The target is the molybdopterin synthase sulfur carrier subunit from Archaea: MKVRVLLFATFREVAGTSSLDVELPSGVTVIDVLERLTEIFGEGFKRLLFKEGGKLGDYVRIAVNKSYLRIPEELRRTVCDGDEIAIFPPASGG

The starting nanobody, numbered sequentially along its chain, is: EVQLVESGGGVVQPGGSLRLSCVASRIPVSLLSIAWYRQTPGNQRDWLATISRKGREYYADSVKGRFTVSRDNAKNTVYLQMNSLRPEDTALYYCRDEARQYWGQGTLVTVSS

All structures and effects described here are computed predictions for the binding interface, and none has been measured.

The first design makes the CDR2 edit R53H, and its predicted affinity is lower than that of the starting nanobody. R53 lies against target E39 and hydrogen bonds to the backbone of target E39 and I40. Histidine is shorter and may be unable to reach those groups, but the variant cannot be placed reliably on the target, so its contacts are unknown. The starting design remains the incumbent.

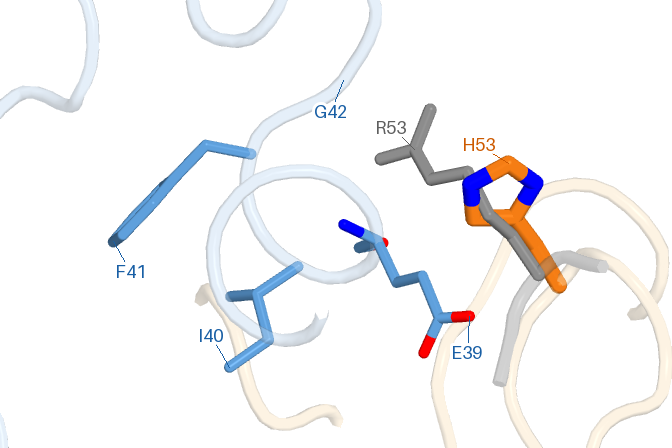
R53H near target E39, I40, F41 and G42, with the old side chain in gray, the new one in orange and target residues in blue. Each close-up shows one of several predicted models, with close polar atoms joined by dashes; the discussion ignores those that don't recur across predictions.

K54S/Y58W, both in CDR2, is predicted to boost binding. K54 only grazes target E43, whereas S54 hydrogen bonds to target E39 through both backbone and side chain. W58 gives up the tyrosine's hydrogen bond to E39 but still rests on target P25 and R36, now with a broader ring. Binder S52 also gains a hydrogen bond to E39, while binder R56 loses its salt bridge to it. Small hydroxyl donors seem to suit this carboxylate, although the design does not separate the two edits. Both are carried forward in the new incumbent.

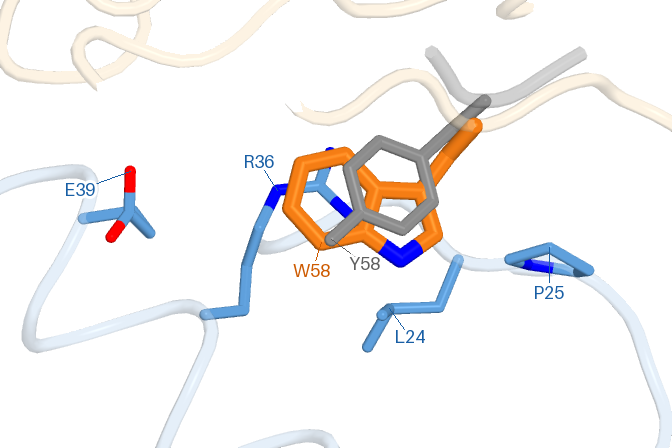
Y58W beside target L24, P25, R36 and E39.

E98D, in CDR3, is disfavored by the calculation. Like the glutamate, D98 forms a salt bridge with target R36 and touches target I40, and the only contact lost is between binder R53 and target E39. The contacts do not explain the result well. Perhaps the shorter side chain makes the same bridge with poorer geometry. E98 stays.

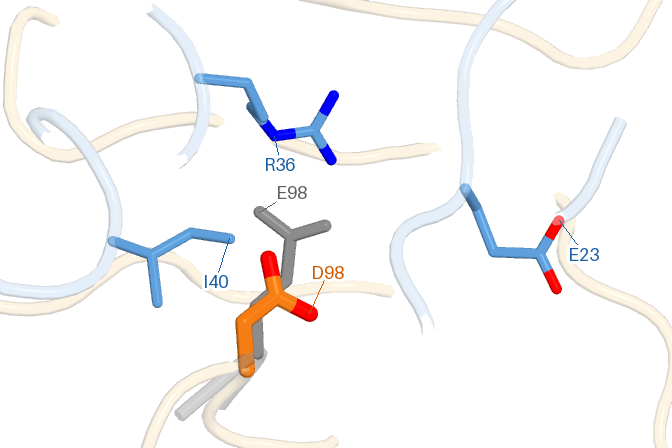
E98D with target E23, R36 and I40.

With S33G in CDR1, predicted affinity is much lower. S33 sits against target I40, and glycine, having no side chain, makes no consistent contact with the target. Binder T50 also stops leaning on target R36, and binder R53 loses its hydrogen bond to the backbone of target E39. The small serine may therefore help seat the neighboring CDR2 as well as covering I40. The edit is dropped.

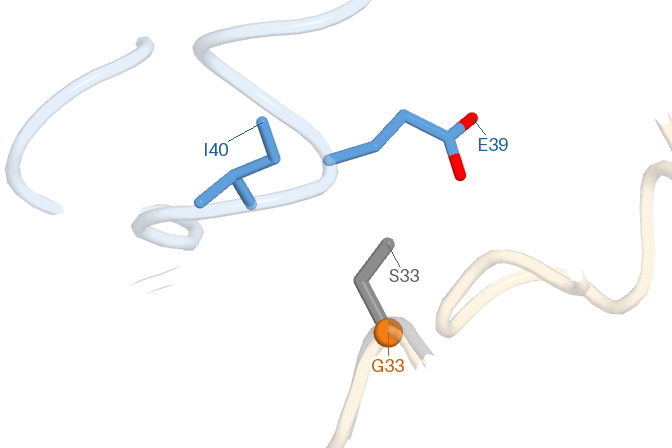
S33G next to target E39 and I40.

The next design, S33Y/S52K, is predicted to destabilize the complex severely. In the incumbent, S33 in CDR1 touches target I40, and S52 in CDR2 fits against target E39 and hydrogen bonds to it. The variant yields no trustworthy binding arrangement. A lysine could in principle pair with E39, but both replacements are far larger than serine, and either may crowd the interface. Both serines are kept.

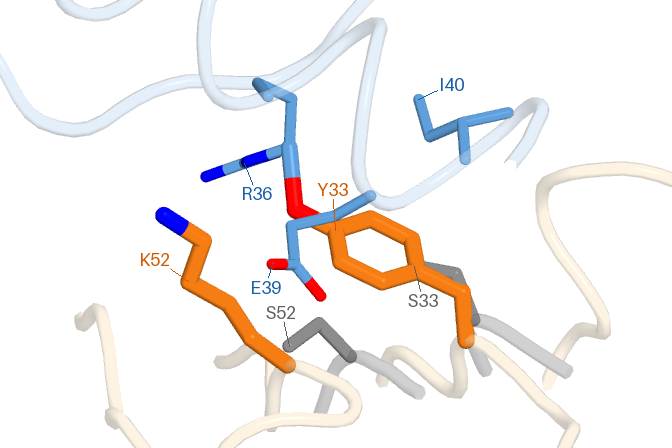
S33Y/S52K with target R36, E39 and I40.

Y59W, in CDR2, leaves predicted affinity essentially unchanged. Tyrosine and tryptophan alike only brush target P25, so the larger ring apparently finds no more surface to cover. The incumbent keeps Y59.

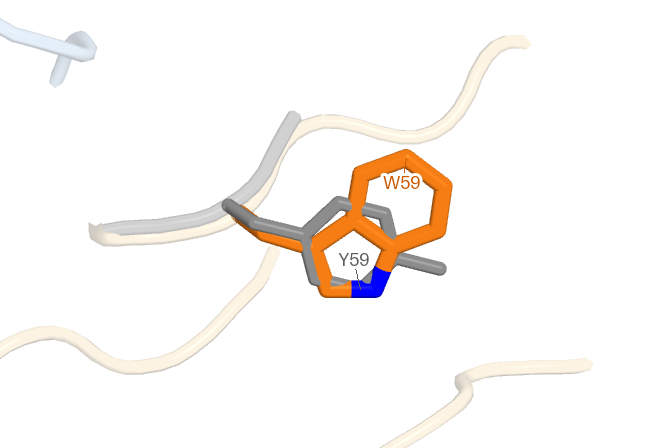
Y59W, with no target residue close enough to be drawn.

The CDR1 edit S33W is strongly disfavored by the calculation. It replaces the serine that touches target I40 with the largest side chain, and the prediction no longer settles on a dependable complex. A hydrophobic ring might seem a good partner for isoleucine, but there is probably no room for it. Taken with S33G, this suggests that the position needs a side chain, and a small one. S33 stays.

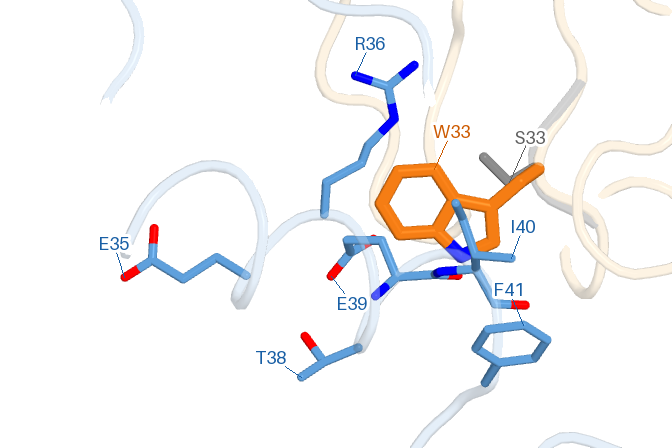
S33W laid onto the incumbent's pose, among target E35, R36, T38, E39, I40 and F41.

Y59A/A99L, spanning CDR2 and CDR3, is predicted to diminish binding. A59 is as marginal to target P25 as the tyrosine was. L99 extends the alanine's contact with target F41 to target I40, and binder W58 picks up target L24. Against these gains, binder S33 loses target I40, binder Y37 loses target E23, and binder T50 loses its hydrogen bond to target R36. The leucine may shift the binder as it makes room for itself, though losing the ring at 59 could also matter. Neither edit is kept.

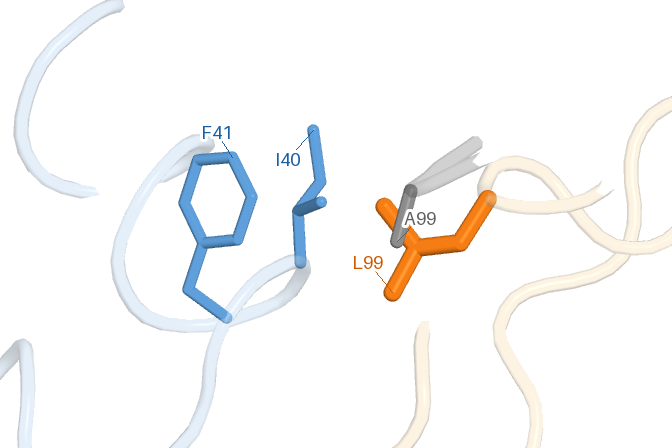
A99L against target I40 and F41.

For T50S/R56K, both in CDR2, predicted affinity is higher. S50 retains the hydrogen bond to target R36 while shedding the threonine's methyl group and its packing against that residue. R56 had only a faint contact with target E35, whereas K56 lies along target E39, bringing its positive charge near the acid. Binder W58 now reaches E39 too, and binder A99 reaches target I40. Binder R53 leaves E39 and hydrogen bonds to the backbone of target F41 instead. The slimmer side chains may let the surfaces settle together, but neither edit can be credited alone. This design becomes the incumbent.

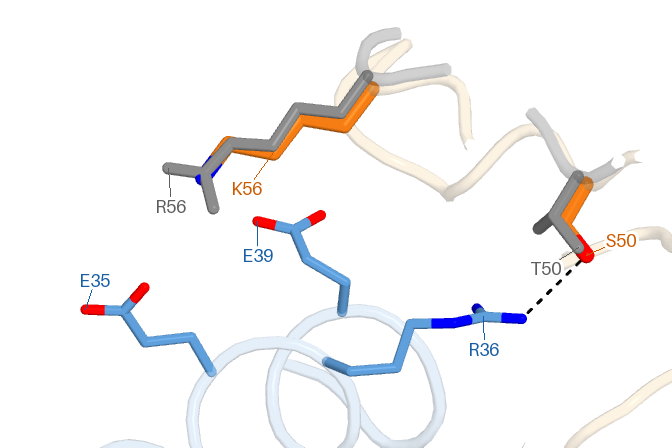
T50S/R56K with target E35, R36 and E39.

S54K restores the starting residue at this CDR2 position and is predicted to destabilize the complex. The serine's hydrogen bond to target E39 gives way to a salt bridge with target E43, which also puts the lysine close to the like charge of target K46. Binder R53 loses contact with target G42, and binder K56 with E39. A salt bridge beside a repelling charge appears to be a poor exchange for the contacts at E39. S54 is retained.

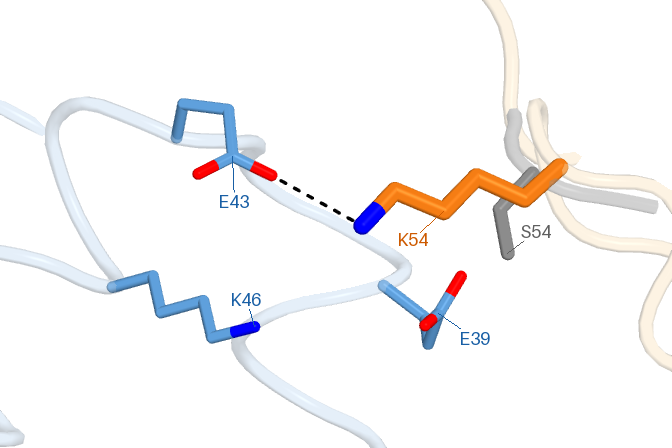
S54K near target E39, E43 and K46.

R53Y, in CDR2, is favored by the calculation. In the incumbent, R53 touches target G42 and hydrogen bonds to the backbone of target F41. Y53 lies across both target E39 and G42 and hydrogen bonds to target E43, while binder Y37, in the framework, gains a hydrogen bond to target E23. Glycine leaves the backbone exposed, which plausibly suits a flat ring, and the hydroxyl adds polar reach. Histidine, tried on the starting design, offers a ring without that reach. Y53 is carried into the new incumbent.

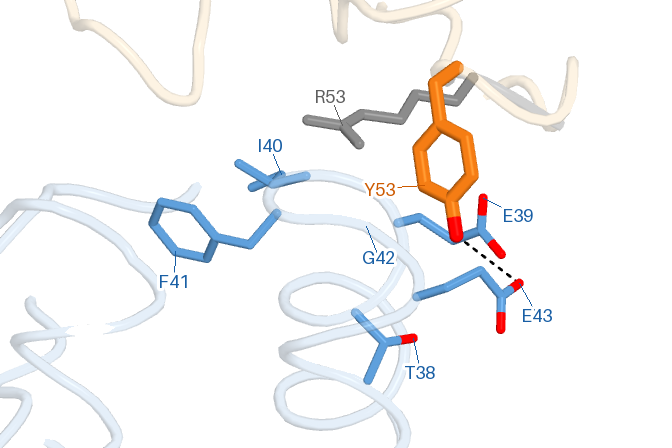
R53Y alongside target E39, G42 and E43 and their neighbors.

S33D/S52F, in CDR1 and CDR2, is predicted to diminish binding sharply. The serines it replaces contact target I40 and E39, respectively, and no reliable pose emerges without them. Aspartate would bring a negative charge to a hydrophobic residue with an acid next door, and phenylalanine would add bulk while removing a hydrogen bond donor. Either could be responsible, and neither is adopted.

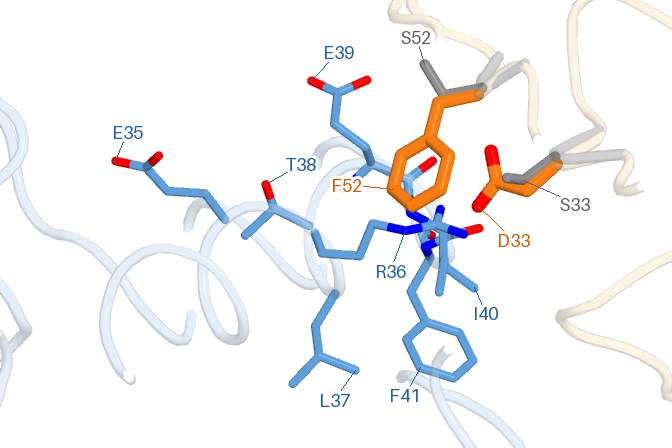
S33D/S52F laid onto the incumbent's pose, with target R36, E39, I40 and surrounding residues.

Predicted affinity is far lower for S33Y/E98W, in CDR1 and CDR3. Both original residues touch target I40, and E98 also forms the salt bridge with target R36. The variant's placement is too uncertain to read contacts from. Tryptophan cannot make that bridge, and two large rings would probably compete for space around I40, though their separate effects are unknown. The incumbent stands.

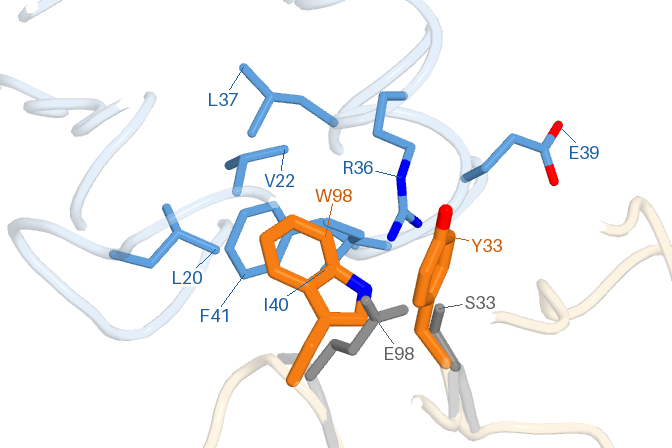
S33Y/E98W laid onto the incumbent's pose, with target L20, R36, E39, I40 and surrounding residues.

The calculation heavily disfavors the CDR2 edit S50I. Isoleucine cannot replace the serine's hydrogen bond to target R36 and hardly meets that residue at all. Binder E98 loses its salt bridge to R36 as well, binder Y37 its hydrogen bond to target E23, and binder Q101 its contact with target L20. A new hydrogen bond from binder S33 to the backbone of target E39 does not compensate. Serine and threonine both offer R36 a hydroxyl, which may hold it in place for E98. S50 stays.

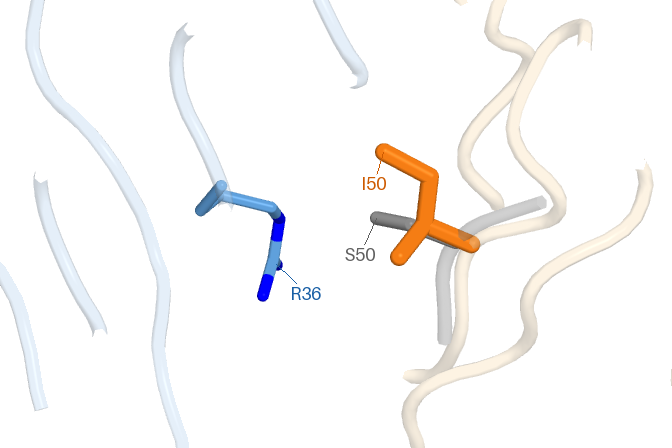
S50I beside target R36.

K56N/A99M, in CDR2 and CDR3, is predicted to destabilize the complex considerably. In the incumbent, K56 both touches target E39 and forms a salt bridge with it, and the neutral N56 keeps only the touch. M99 contacts target F41 but, unlike the alanine, misses target I40. Binder S33 also loses I40, and binder Q101 loses a hydrogen bond to target T17. The missing charge and the added bulk may both contribute. Leucine at 99 was likewise accompanied by S33 leaving I40, which hints that space is tight. Both edits are discarded.

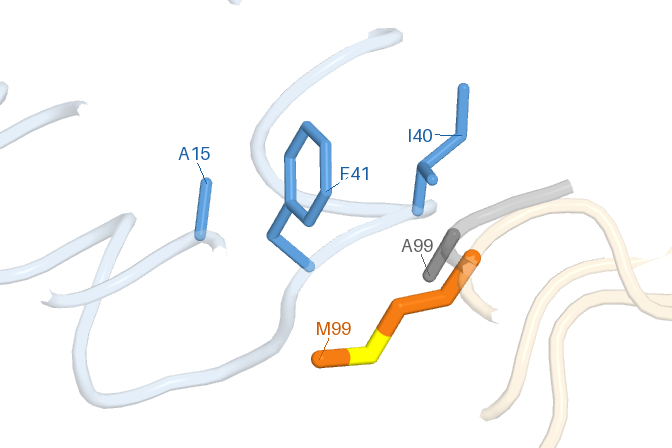
A99M with target A15, I40 and F41.

With S52H/Y53P in CDR2, predicted affinity is lower. H52 still touches target E39, but its hydrogen bond moves to target R36, which it also leans on. P53 only skims E39 and lacks the tyrosine's contacts with target G42 and E43. Binder K56 and W58 lose their packing against E39, and binder Y37 its hydrogen bond to target E23, although framework residue D61 gains one to the backbone of target S26. The pair seems to loosen CDR2's hold on E39, and proline may also distort the loop. The incumbent is unchanged.

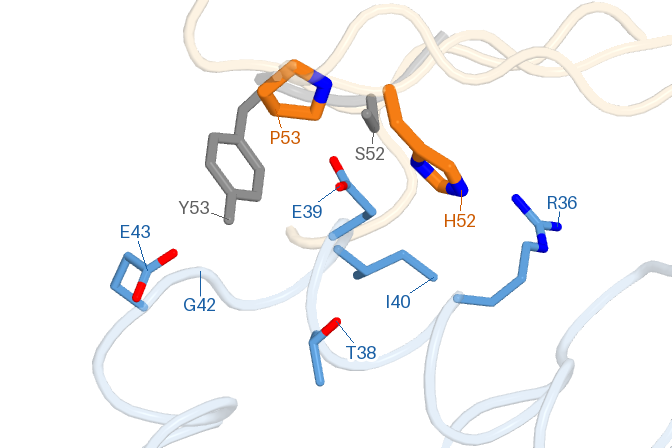
S52H/Y53P near target R36, E39, G42 and E43.

S54N, in CDR2, is predicted to diminish binding. Asparagine can donate hydrogen bonds, yet here it loses the serine's bond to target E39 and makes only slight contact. Binder W58 gains a hydrogen bond to E39 and a contact with target L24, while binder Q101 loses target L20. As with lysine, the longer side chain seems unable to meet E39 at serine's close range. S54 is kept.

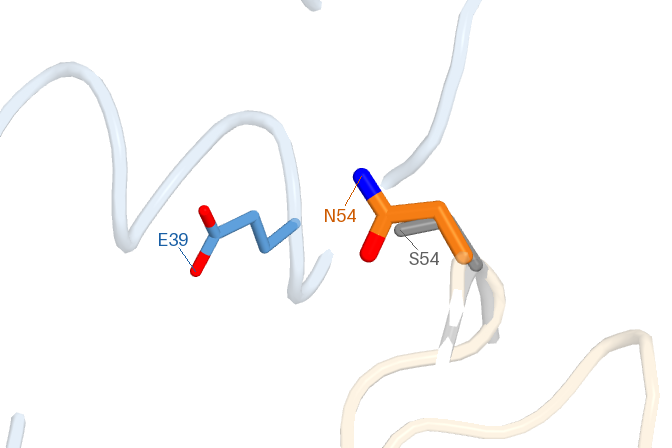
S54N next to target E39.

The CDR3 edit E98T gives a much lower predicted affinity. Threonine still touches target I40 but cannot form the salt bridge with target R36. Binder Y53 swaps its hydrogen bond to target E43 for one to the backbone of target T38. In the framework, Y37 loses its hydrogen bond to target E23 and W47 loses target P25. Since aspartate keeps the bridge and cost less on an earlier incumbent, the charge appears to matter most, with glutamate's length adding to it. E98 stays.

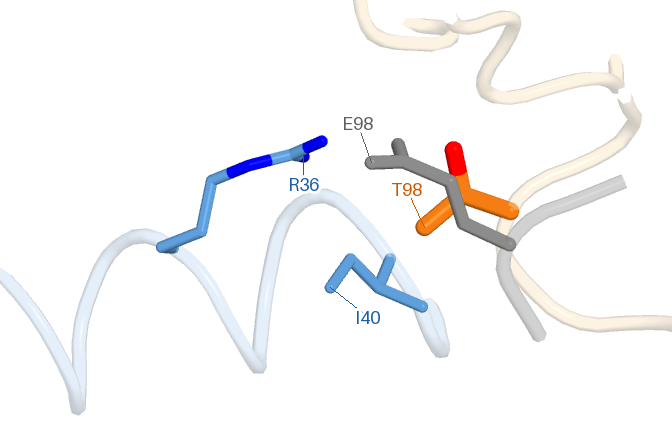
E98T with target R36 and I40.

The best design overall carries T50S/R53Y/K54S/R56K/Y58W, all in CDR2. Its interface is predicted with confidence, and its predicted affinity is much higher than that of the start: EVQLVESGGGVVQPGGSLRLSCVASRIPVSLLSIAWYRQTPGNQRDWLASISYSGKEWYADSVKGRFTVSRDNAKNTVYLQMNSLRPEDTALYYCRDEARQYWGQGTLVTVSS

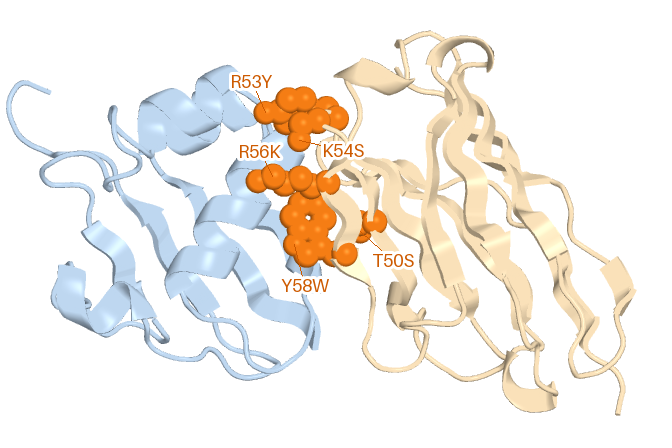
The whole final complex, with the target in pale blue, the binder in pale orange and the side chains that differ from the start as orange spheres.

The predictions favor a binder that closely surrounds the target's helical R36, E39 and I40. For target R36, they favor a glutamate at binder position 98 and a small hydroxyl side chain at 50, with W58 covering both R36 and target P25. Target E39 is best served in these models by serines at binder positions 52 and 54 and a lysine at 56, while a tyrosine at 53 spans E39 and G42 and reaches E43. The target's hydrophobic I40 is met by the small binder residues S33 and A99, the latter also touching F41. Around this core, binder Y37 and W47 meet target E23 to P25, D61 meets target S26, and Q101 meets target T17, S19 and L20, though these binder positions were never edited. Binder position 59 contributes little direct contact.

The calculations argue against glycine or bulk at binder position 33, a shorter or neutral residue at 98, isoleucine at 50, histidine at 53, and longer side chains at 54, including a lysine that approaches target K46. Larger residues at 52 and 99, proline at 53 and loss of the charge at 56 also appear only in disfavored designs, but always alongside another edit, so the case against them is less certain.